# Editing a helical minibinder against a DUF3052 domain-containing protein

This site on a bacterial DUF3052 domain-containing protein poses a problem of mixed chemistry. Its loops expose tryptophan, leucine, valine and proline right beside aspartates and arginines, so a binder must cover greasy surface while leaving the neighbouring charges either paired or in water. All structures and binding outcomes here come from computation, not measurement.

Target sequence: MSDVPSKTVAQKMGIRAGSRAHFVDAPRETLKRMGLPELWIEEELNGGFDYLHLFTWTQNAMMSGFPLLKDHLRRDGMLWVSWPKGGRLGTDLNMKSVIRIGYDYGLVESVCLRVDDVWAGLKFTRPKPGKVYRNSYGTLPDAR

Starting binder, 64 residues: SSLREEYRVYFILYYAAKNPRKAERIIRAFERFLRRAKKAKSEEERERLFREFKRRAKRILAEQ

Co-folded model of the target and the binder:
Amino acid sequence: MSDVPSKTVAQKMGIRAGSRAHFVDAPRETLKRMGLPELWIEEELNGGFDYLHLFTWTQNAMMSGFPLLKDHLRRDGMLWVSWPKGGRLGTDLNMKSVIRIGYDYGLVESVCLRVDDVWAGLKFTRPKPGKVYRNSYGTLPDAR
Amino acid sequence: SSLREEYRVYFILYYAAKNPRKAERIIRAFERFLRRAKKAKSEEERERLFREFKRRAKRILAEQ
């Protein structure tokens, strides 16, 4: 049986062609390496988005940017947060703190992956009514 | 300069490095800047520290 081709980072993230997208502070080289499909990329945060991606370095910066992006997240959209792996670059973010901040603003995490040599990535979505979440990192947000 | 702009400049310089040793040295230089900037007593001192970082990163990039 033939080998399955390796997925790009964008494929692993479930990013679909034609998604309406907005990026915050994404390094250009990182985006090039992700293998992004054709997207409708908007430079202004207006209306609803299928794919939002926040690149951030501190808890304070995440707490400022995350709720603004959440307010523009379509019902079935995804908001990805990326932070420097391994505490590098002076970050005070790690998986636990990123999840906690996401919960504080009403989104739930699911997929974690390595975006590149610098960036971790964590997927956030709106909680689904009636779904039971067995997440281990704190108080889950209300599914409303 | 703001923290966001400092990170943006850092990533331009980091991704310009062609080999892993230069890249790691640029990471370390920026981390040193961040530690020193945390203790800076004025915006002027912080800006001076960031210029020092940029000069060092550019020297690293120029090495043979």

Two binder helices meet the site. On helix 1, Phe11 sits among the target's Pro27, Trp57, Leu89, Val118 and Trp119, with binder residues Arg4, Tyr7, Tyr10, Tyr14 and Tyr15 filling out the same face. On helix 2, Glu24 and Glu31 pair with target Arg88, and Leu34 rests on target Leu89. Each candidate is built on and compared with the baseline, the best design so far.

## 1. I27V

The I27V candidate is predicted to bind more strongly than the starting baseline. Isoleucine and valine at this helix 2 position both only graze target Arg88 and Leu89. Binder Arg4 newly packs against target Asp25, but the local contacts do not explain the gain. The edit carries forward.

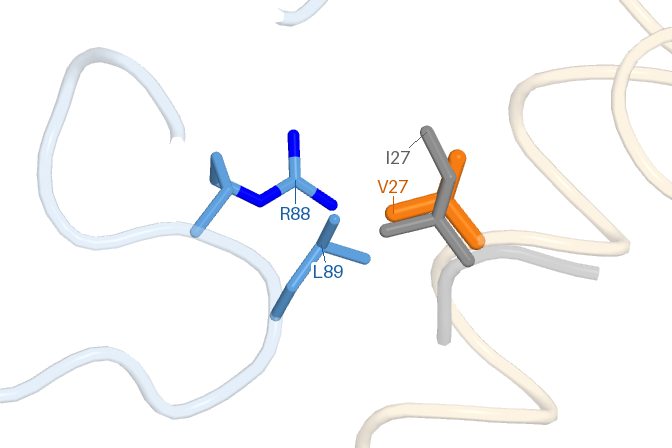
I27V beside target Arg88 and Leu89, with the old side chain gray, the new one orange and target residues blue. In every panel, a dashed line is a polar contact in that particular model; the text goes by what most predictions agree on, which may be fewer bonds.

## 2. F11Y and R28L

With F11Y and R28L, the binder is expected to grip the target far worse. Binder Phe11 lies against target Pro27, Leu89, Val118 and Trp119, while binder Arg28 merely brushes target Arg88. No reliable pose emerges. A hydroxyl may be costly to bury in that nonpolar cluster, though neither edit is isolated. The baseline stands.

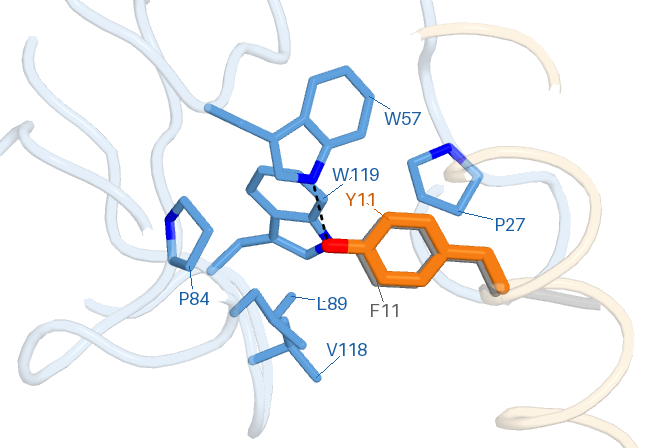
F11Y among target Pro27, Trp57, Pro84, Leu89, Val118 and Trp119.

## 3. R4M and F11Y

With R4M and F11Y, the binder's modelled hold loosens sharply. Methionine cannot keep the salt bridge from binder Arg4 to target Asp25, and the candidate cannot be placed with confidence. Tyrosine at binder position 11 is a suspect again, as the edit shared with candidate 2. Neither edit is kept.

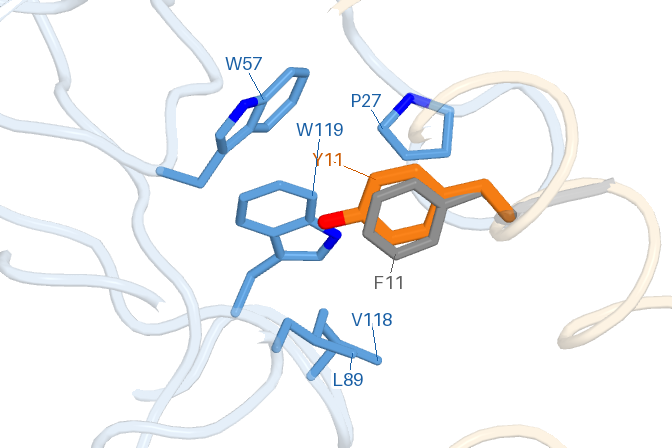
F11Y laid onto the baseline pose, with target Pro27, Trp57, Leu89, Val118 and Trp119.

## 4. Y7T and Y15F

What Y7T and Y15F do is greatly reduce predicted binding. In the baseline, binder Tyr7 leans on target Trp57 and hydrogen-bonds to the backbone of target Leu89, while binder Tyr15 hydrogen-bonds to target Thr30 and Asp116. Threonine is much shorter and phenylalanine has no hydroxyl, so both sets of bonds are probably lost, although the new pose is uncertain. Both edits are dropped.

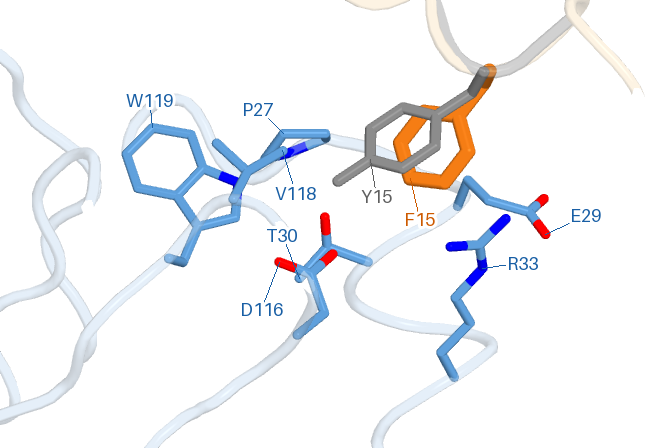
Y15F laid onto the baseline pose, near target Pro27, Glu29, Thr30, Arg33 and Asp116.

## 5. Y10F and E31F

With Y10F and E31F included, the binder is expected to fall far short of the baseline. Binder Tyr10 and Glu31 both lie against target Leu89, and Glu31 also bonds to its backbone and forms a salt bridge with target Arg88. There is no dependable pose to inspect, but phenylalanine can supply neither polar interaction, making E31F the likelier cause. The baseline is unchanged.

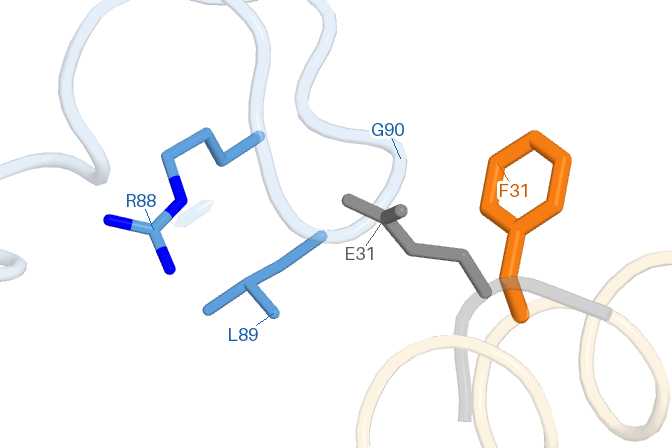
E31F beside target Arg88, Leu89 and Gly90.

## 6. Y15L and F30W

The Y15L and F30W candidate seems, as modelled, to bind far less strongly than the baseline. Besides its hydrogen bonds, binder Tyr15 spreads across target Pro27, Glu29 and Arg33, which leucine is unlikely to match. Binder Phe30 only skims target Leu89, and tryptophan adds bulk there. With the placement unresolved, either edit could be responsible, and neither is retained.

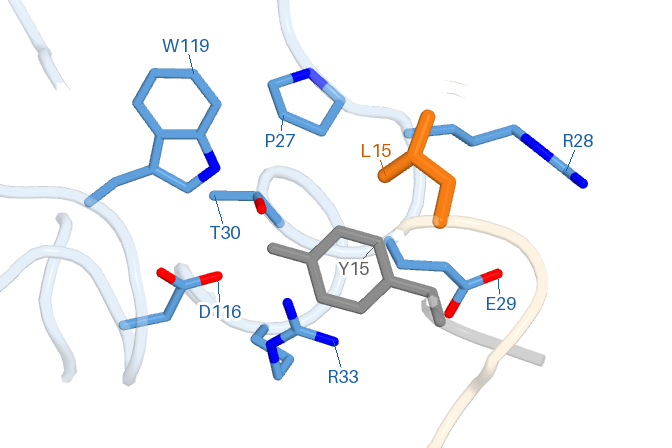
Y15L near target Pro27, Glu29, Thr30, Arg33 and Asp116.

## 7. Y7N and F11Y

With Y7N and F11Y, the predicted grip is far worse. No trustworthy pose results. Asparagine probably cannot span target Trp57 and the Leu89 backbone as binder Tyr7 does, and position 11 again brings a hydroxyl to nonpolar surface. The baseline stays.

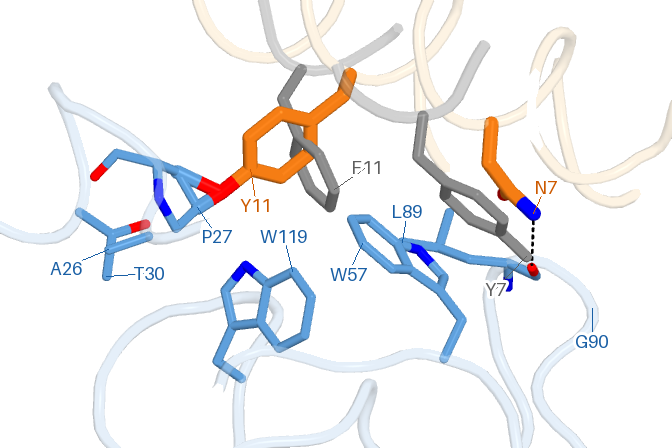
F11Y and Y7N with target Pro27, Trp57, Leu89 and Trp119.

## 8. L3F and R28Q

With L3F and R28Q, the computed hold loosens. Binder Leu3 hardly reaches target Trp57 and Thr58, whereas phenylalanine settles against Thr58. Binder position 28 stays at the fringe of target Arg88. These contacts do not account for the loss, and both edits are discarded.

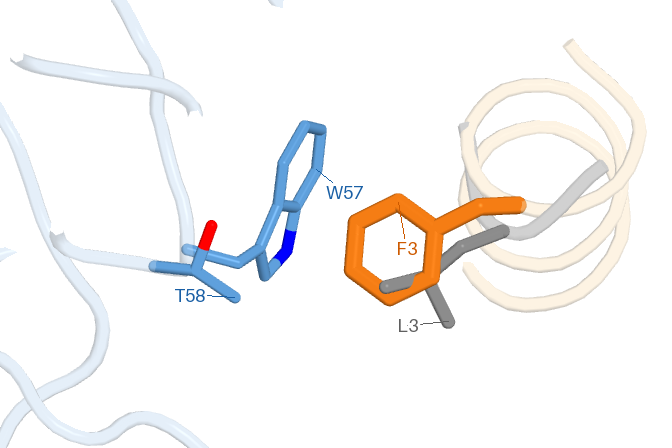
L3F beside target Trp57 and Thr58.

## 9. L3F and Y7I

Together, L3F and Y7I cut predicted binding severely. The binder's position is left in doubt. Its Leu3 has little contact to lose, so suspicion falls more on isoleucine, which lacks both Tyr7's ring against target Trp57 and its hydroxyl for the target backbone. The baseline holds.

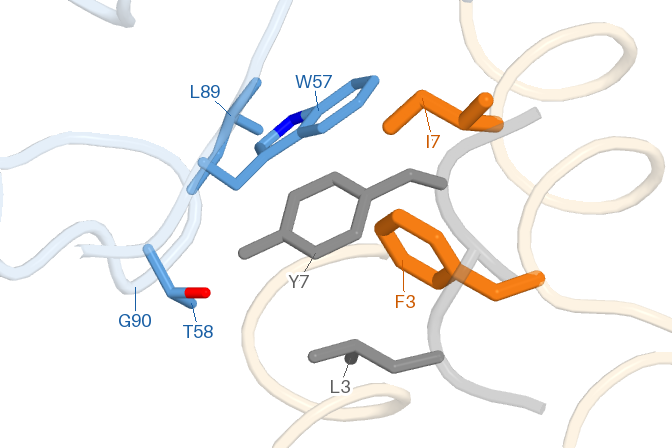
Y7I and L3F with target Trp57, Thr58, Leu89 and Gly90.

## 10. R4K and L34M

Carrying R4K and L34M, the binder is expected to underperform the baseline. Lysine preserves the packing and salt bridge with target Asp25, and binder Arg8 joins in pairing with that aspartate. Methionine, however, gives up most of binder Leu34's contact with target Leu89, which may outweigh the added ion pair. Neither edit goes forward.

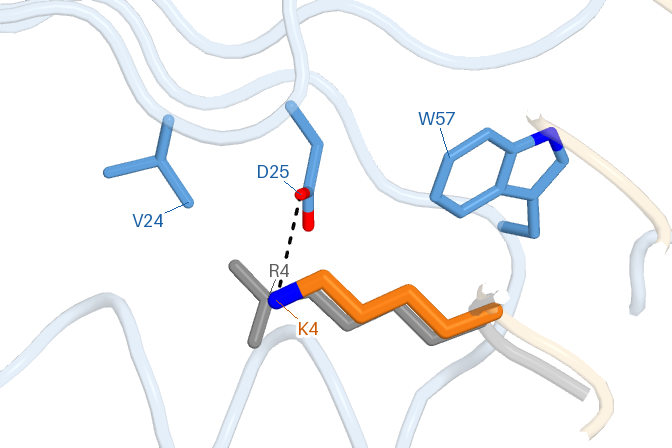
R4K near target Val24, Asp25 and Trp57.

## 11. V27M and R28E

The V27M and R28E candidate is predicted to bind more strongly than the baseline. Where binder Val27 only grazes target Arg88 and Leu89, the longer, flexible methionine lies against both. Binder Glu28 remains peripheral, though a negative charge near target Arg88 may also help. The pair enters the baseline.

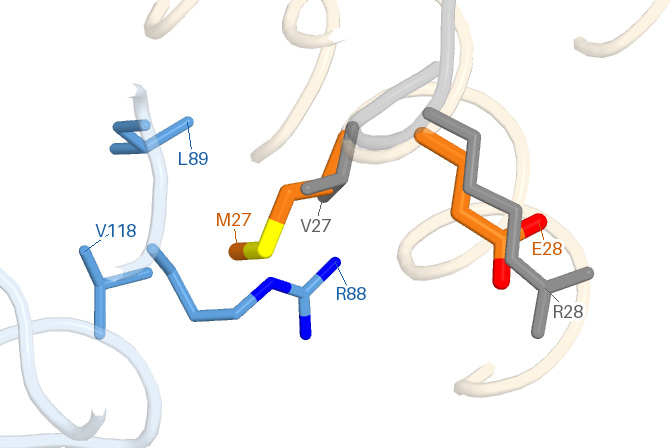
V27M and R28E with target Arg88, Leu89 and Val118.

## 12. Y10F and E28Q

With Y10F and E28Q, the modelled binder grips the target better. Binder Phe10 covers target Leu89 as tyrosine does, and binder Gln28, like glutamate, scarcely meets target Arg88. A less polar ring may suit leucine, but the unchanged contacts give no clear reason. Both edits are kept, and the result points further toward E31F as the problem in candidate 5.

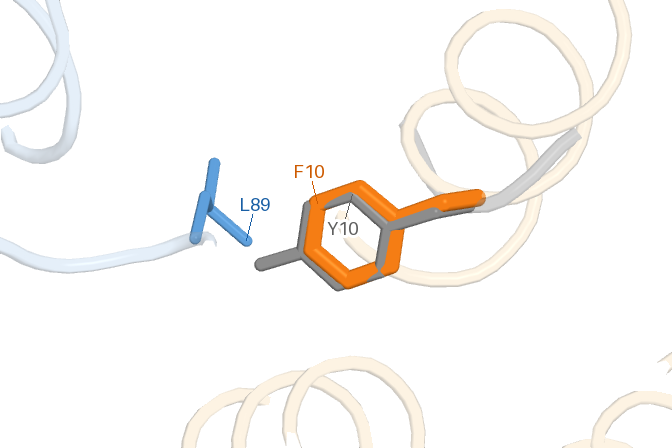
Y10F beside target Leu89.

## 13. Y7H and F10Y

With Y7H and F10Y, the predicted hold slackens greatly. Binder His7 packs against target Trp57 and hydrogen-bonds to it, but loses Tyr7's packing and backbone bond at target Leu89. Binder position 10 keeps its Leu89 contact. The histidine looks more costly, although the reversion to tyrosine may contribute. Both edits are set aside.

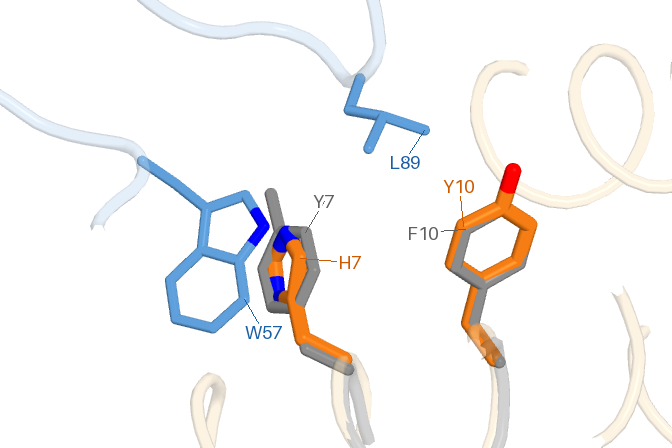
Y7H and F10Y with target Trp57 and Leu89.

## 14. F11L and E31K

What F11L and E31K do is sharply reduce computed binding. Binder Phe11 contacts target Pro27, Leu89 and Trp119, and leucine keeps only Trp119. Binder Lys31 finds no lasting partner, forfeiting glutamate's links to target Arg88 and Leu89, plausibly because it repels the arginine. Binder Phe30 gains contact with target Leu89, but the baseline stands.

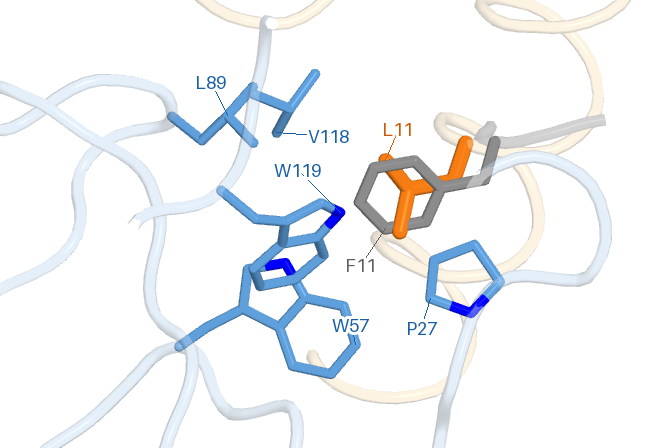
F11L among target Pro27, Trp57, Leu89, Val118 and Trp119.

## 15. Y7R and F11L

With Y7R and F11L included, the binder is expected to outbind the baseline. Binder Arg7 gives up target Leu89 but stays on Trp57, where a cation may suit the aromatic ring. Binder Leu11 keeps target Pro27 and Trp119 and trades Leu89 for Trp57.

Nearby, binder Tyr14 gains target Asp117, and binder Tyr15 exchanges packing on target Pro27 for Asp116 and adds a backbone hydrogen bond with target Arg33. Binder Arg4 loses its packing against target Asp25 but keeps the salt bridge. Both edits carry forward. Since leucine is acceptable here, E31K is the stronger suspect in candidate 14, though Leu11 may depend on Arg7.

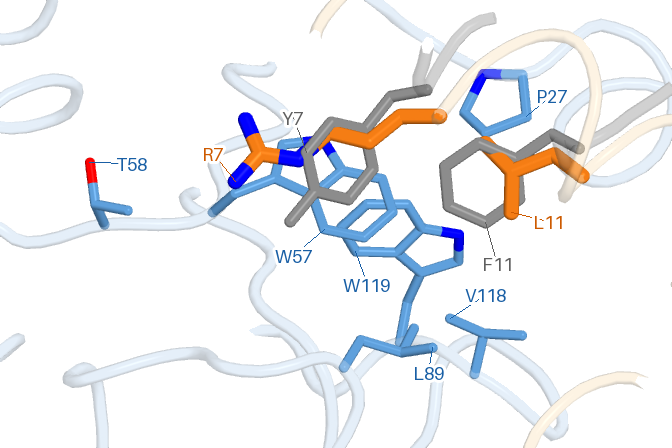
F11L and Y7R with target Pro27, Trp57, Thr58, Leu89, Val118 and Trp119.

## 16. R7I and M27A

The R7I and M27A candidate appears, in prediction, to bind far less strongly than the baseline. Isoleucine still meets target Trp57, but without a charge, and alanine surrenders methionine's packing against target Arg88 and Leu89. Among other rearrangements, binder Leu11 leaves target Pro27 and Trp57. Shortening either side chain could explain the loss, and neither edit is kept.

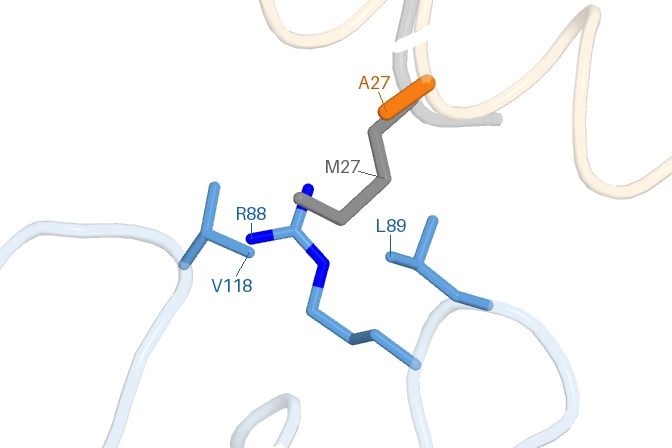
M27A near target Arg88, Leu89 and Val118.

## 17. M27W

With M27W, the binder is predicted to grip far worse. Tryptophan retains target Arg88 and Leu89 and also reaches Val118. Yet binder Glu31 stops packing against Arg88 and Leu89, and binder Leu11 moves from target Trp119 to Val118. The large, rigid ring seems to gain its contact by unsettling others. Methionine stays.

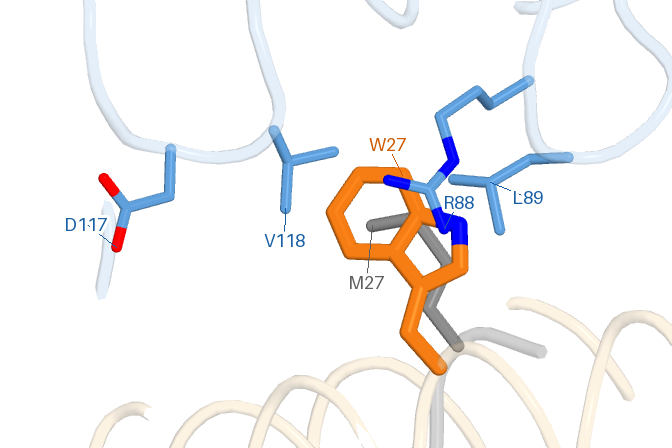
M27W with target Arg88, Leu89, Asp117 and Val118.

## 18. R7E and Y15S

With R7E and Y15S, the modelled hold loosens drastically. Binder Glu7 remains on target Trp57 with the charge reversed. Binder Ser15 only brushes target Ala26, Pro27 and Arg28, losing tyrosine's hydrogen bonds to target Thr30, Asp116 and Trp119. The whole pose shifts, separating binder Arg4 from target Asp25 and binder Leu11 from target Pro27 and Trp119. This suggests that the tyrosine sets the helix's position, although R7E may share responsibility. Both edits are dropped.

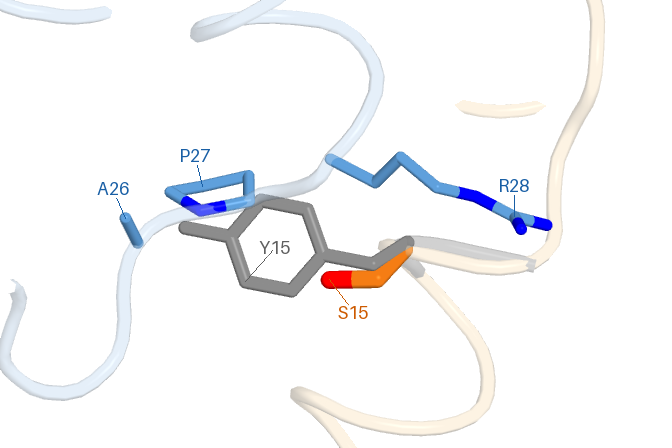
Y15S with the old binder laid onto the new pose, near target Ala26, Pro27 and Arg28.

## The resulting design

Candidate 15 is the best overall, with a confidently modelled interface and far stronger predicted binding than the start. It differs from the start by Y7R, Y10F, F11L, I27M and R28Q.

Final sequence: SSLREERRVFLILYYAAKNPRKAERIMQAFERFLRRAKKAKSEEERERLFREFKRRAKRILAEQ

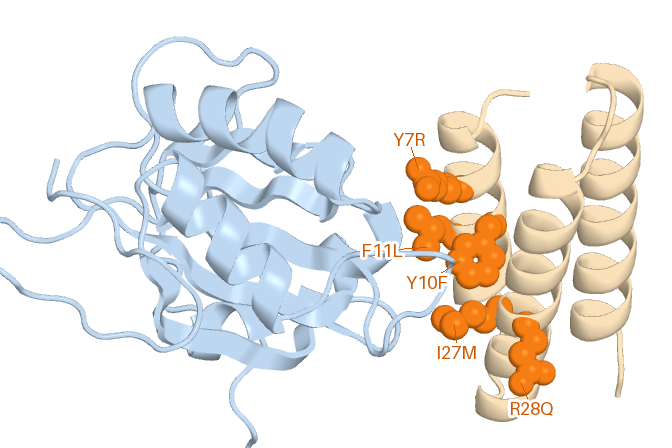
The final complex, with the target pale blue, the binder pale orange and side chains that differ from the start as orange spheres.

## What this target wants

Most edits come in pairs, so preferences at single positions are largely inferred. On binder helix 1, the predictions favor a nonpolar side chain at 11 against target Pro27 and Trp119, and tyrosine at 15 to combine packing with hydrogen bonds to target Thr30 and Asp116. Position 7 suits a long side chain with a flat end against target Trp57: arginine alongside binder Leu11 does best, followed by tyrosine alongside Phe11. Binder Arg4 pairs with target Asp25, and the unedited Tyr14 covers target Asp117 and Val118.

Around target Arg88 and Leu89, the predictions favor a binder that offers acid to the arginine and nonpolar surface to the leucine. Glu31 and the unedited Glu24 supply the charge, while Phe10, Leu34 and a flexible Met27 supply the packing.

The clearest thing to avoid in the binder is tryptophan at 27, which lowers predicted binding on its own. Paired edits also argue against tyrosine at 11, shorter or acidic residues at 7, alanine at 27, and replacing Tyr15 or Glu31.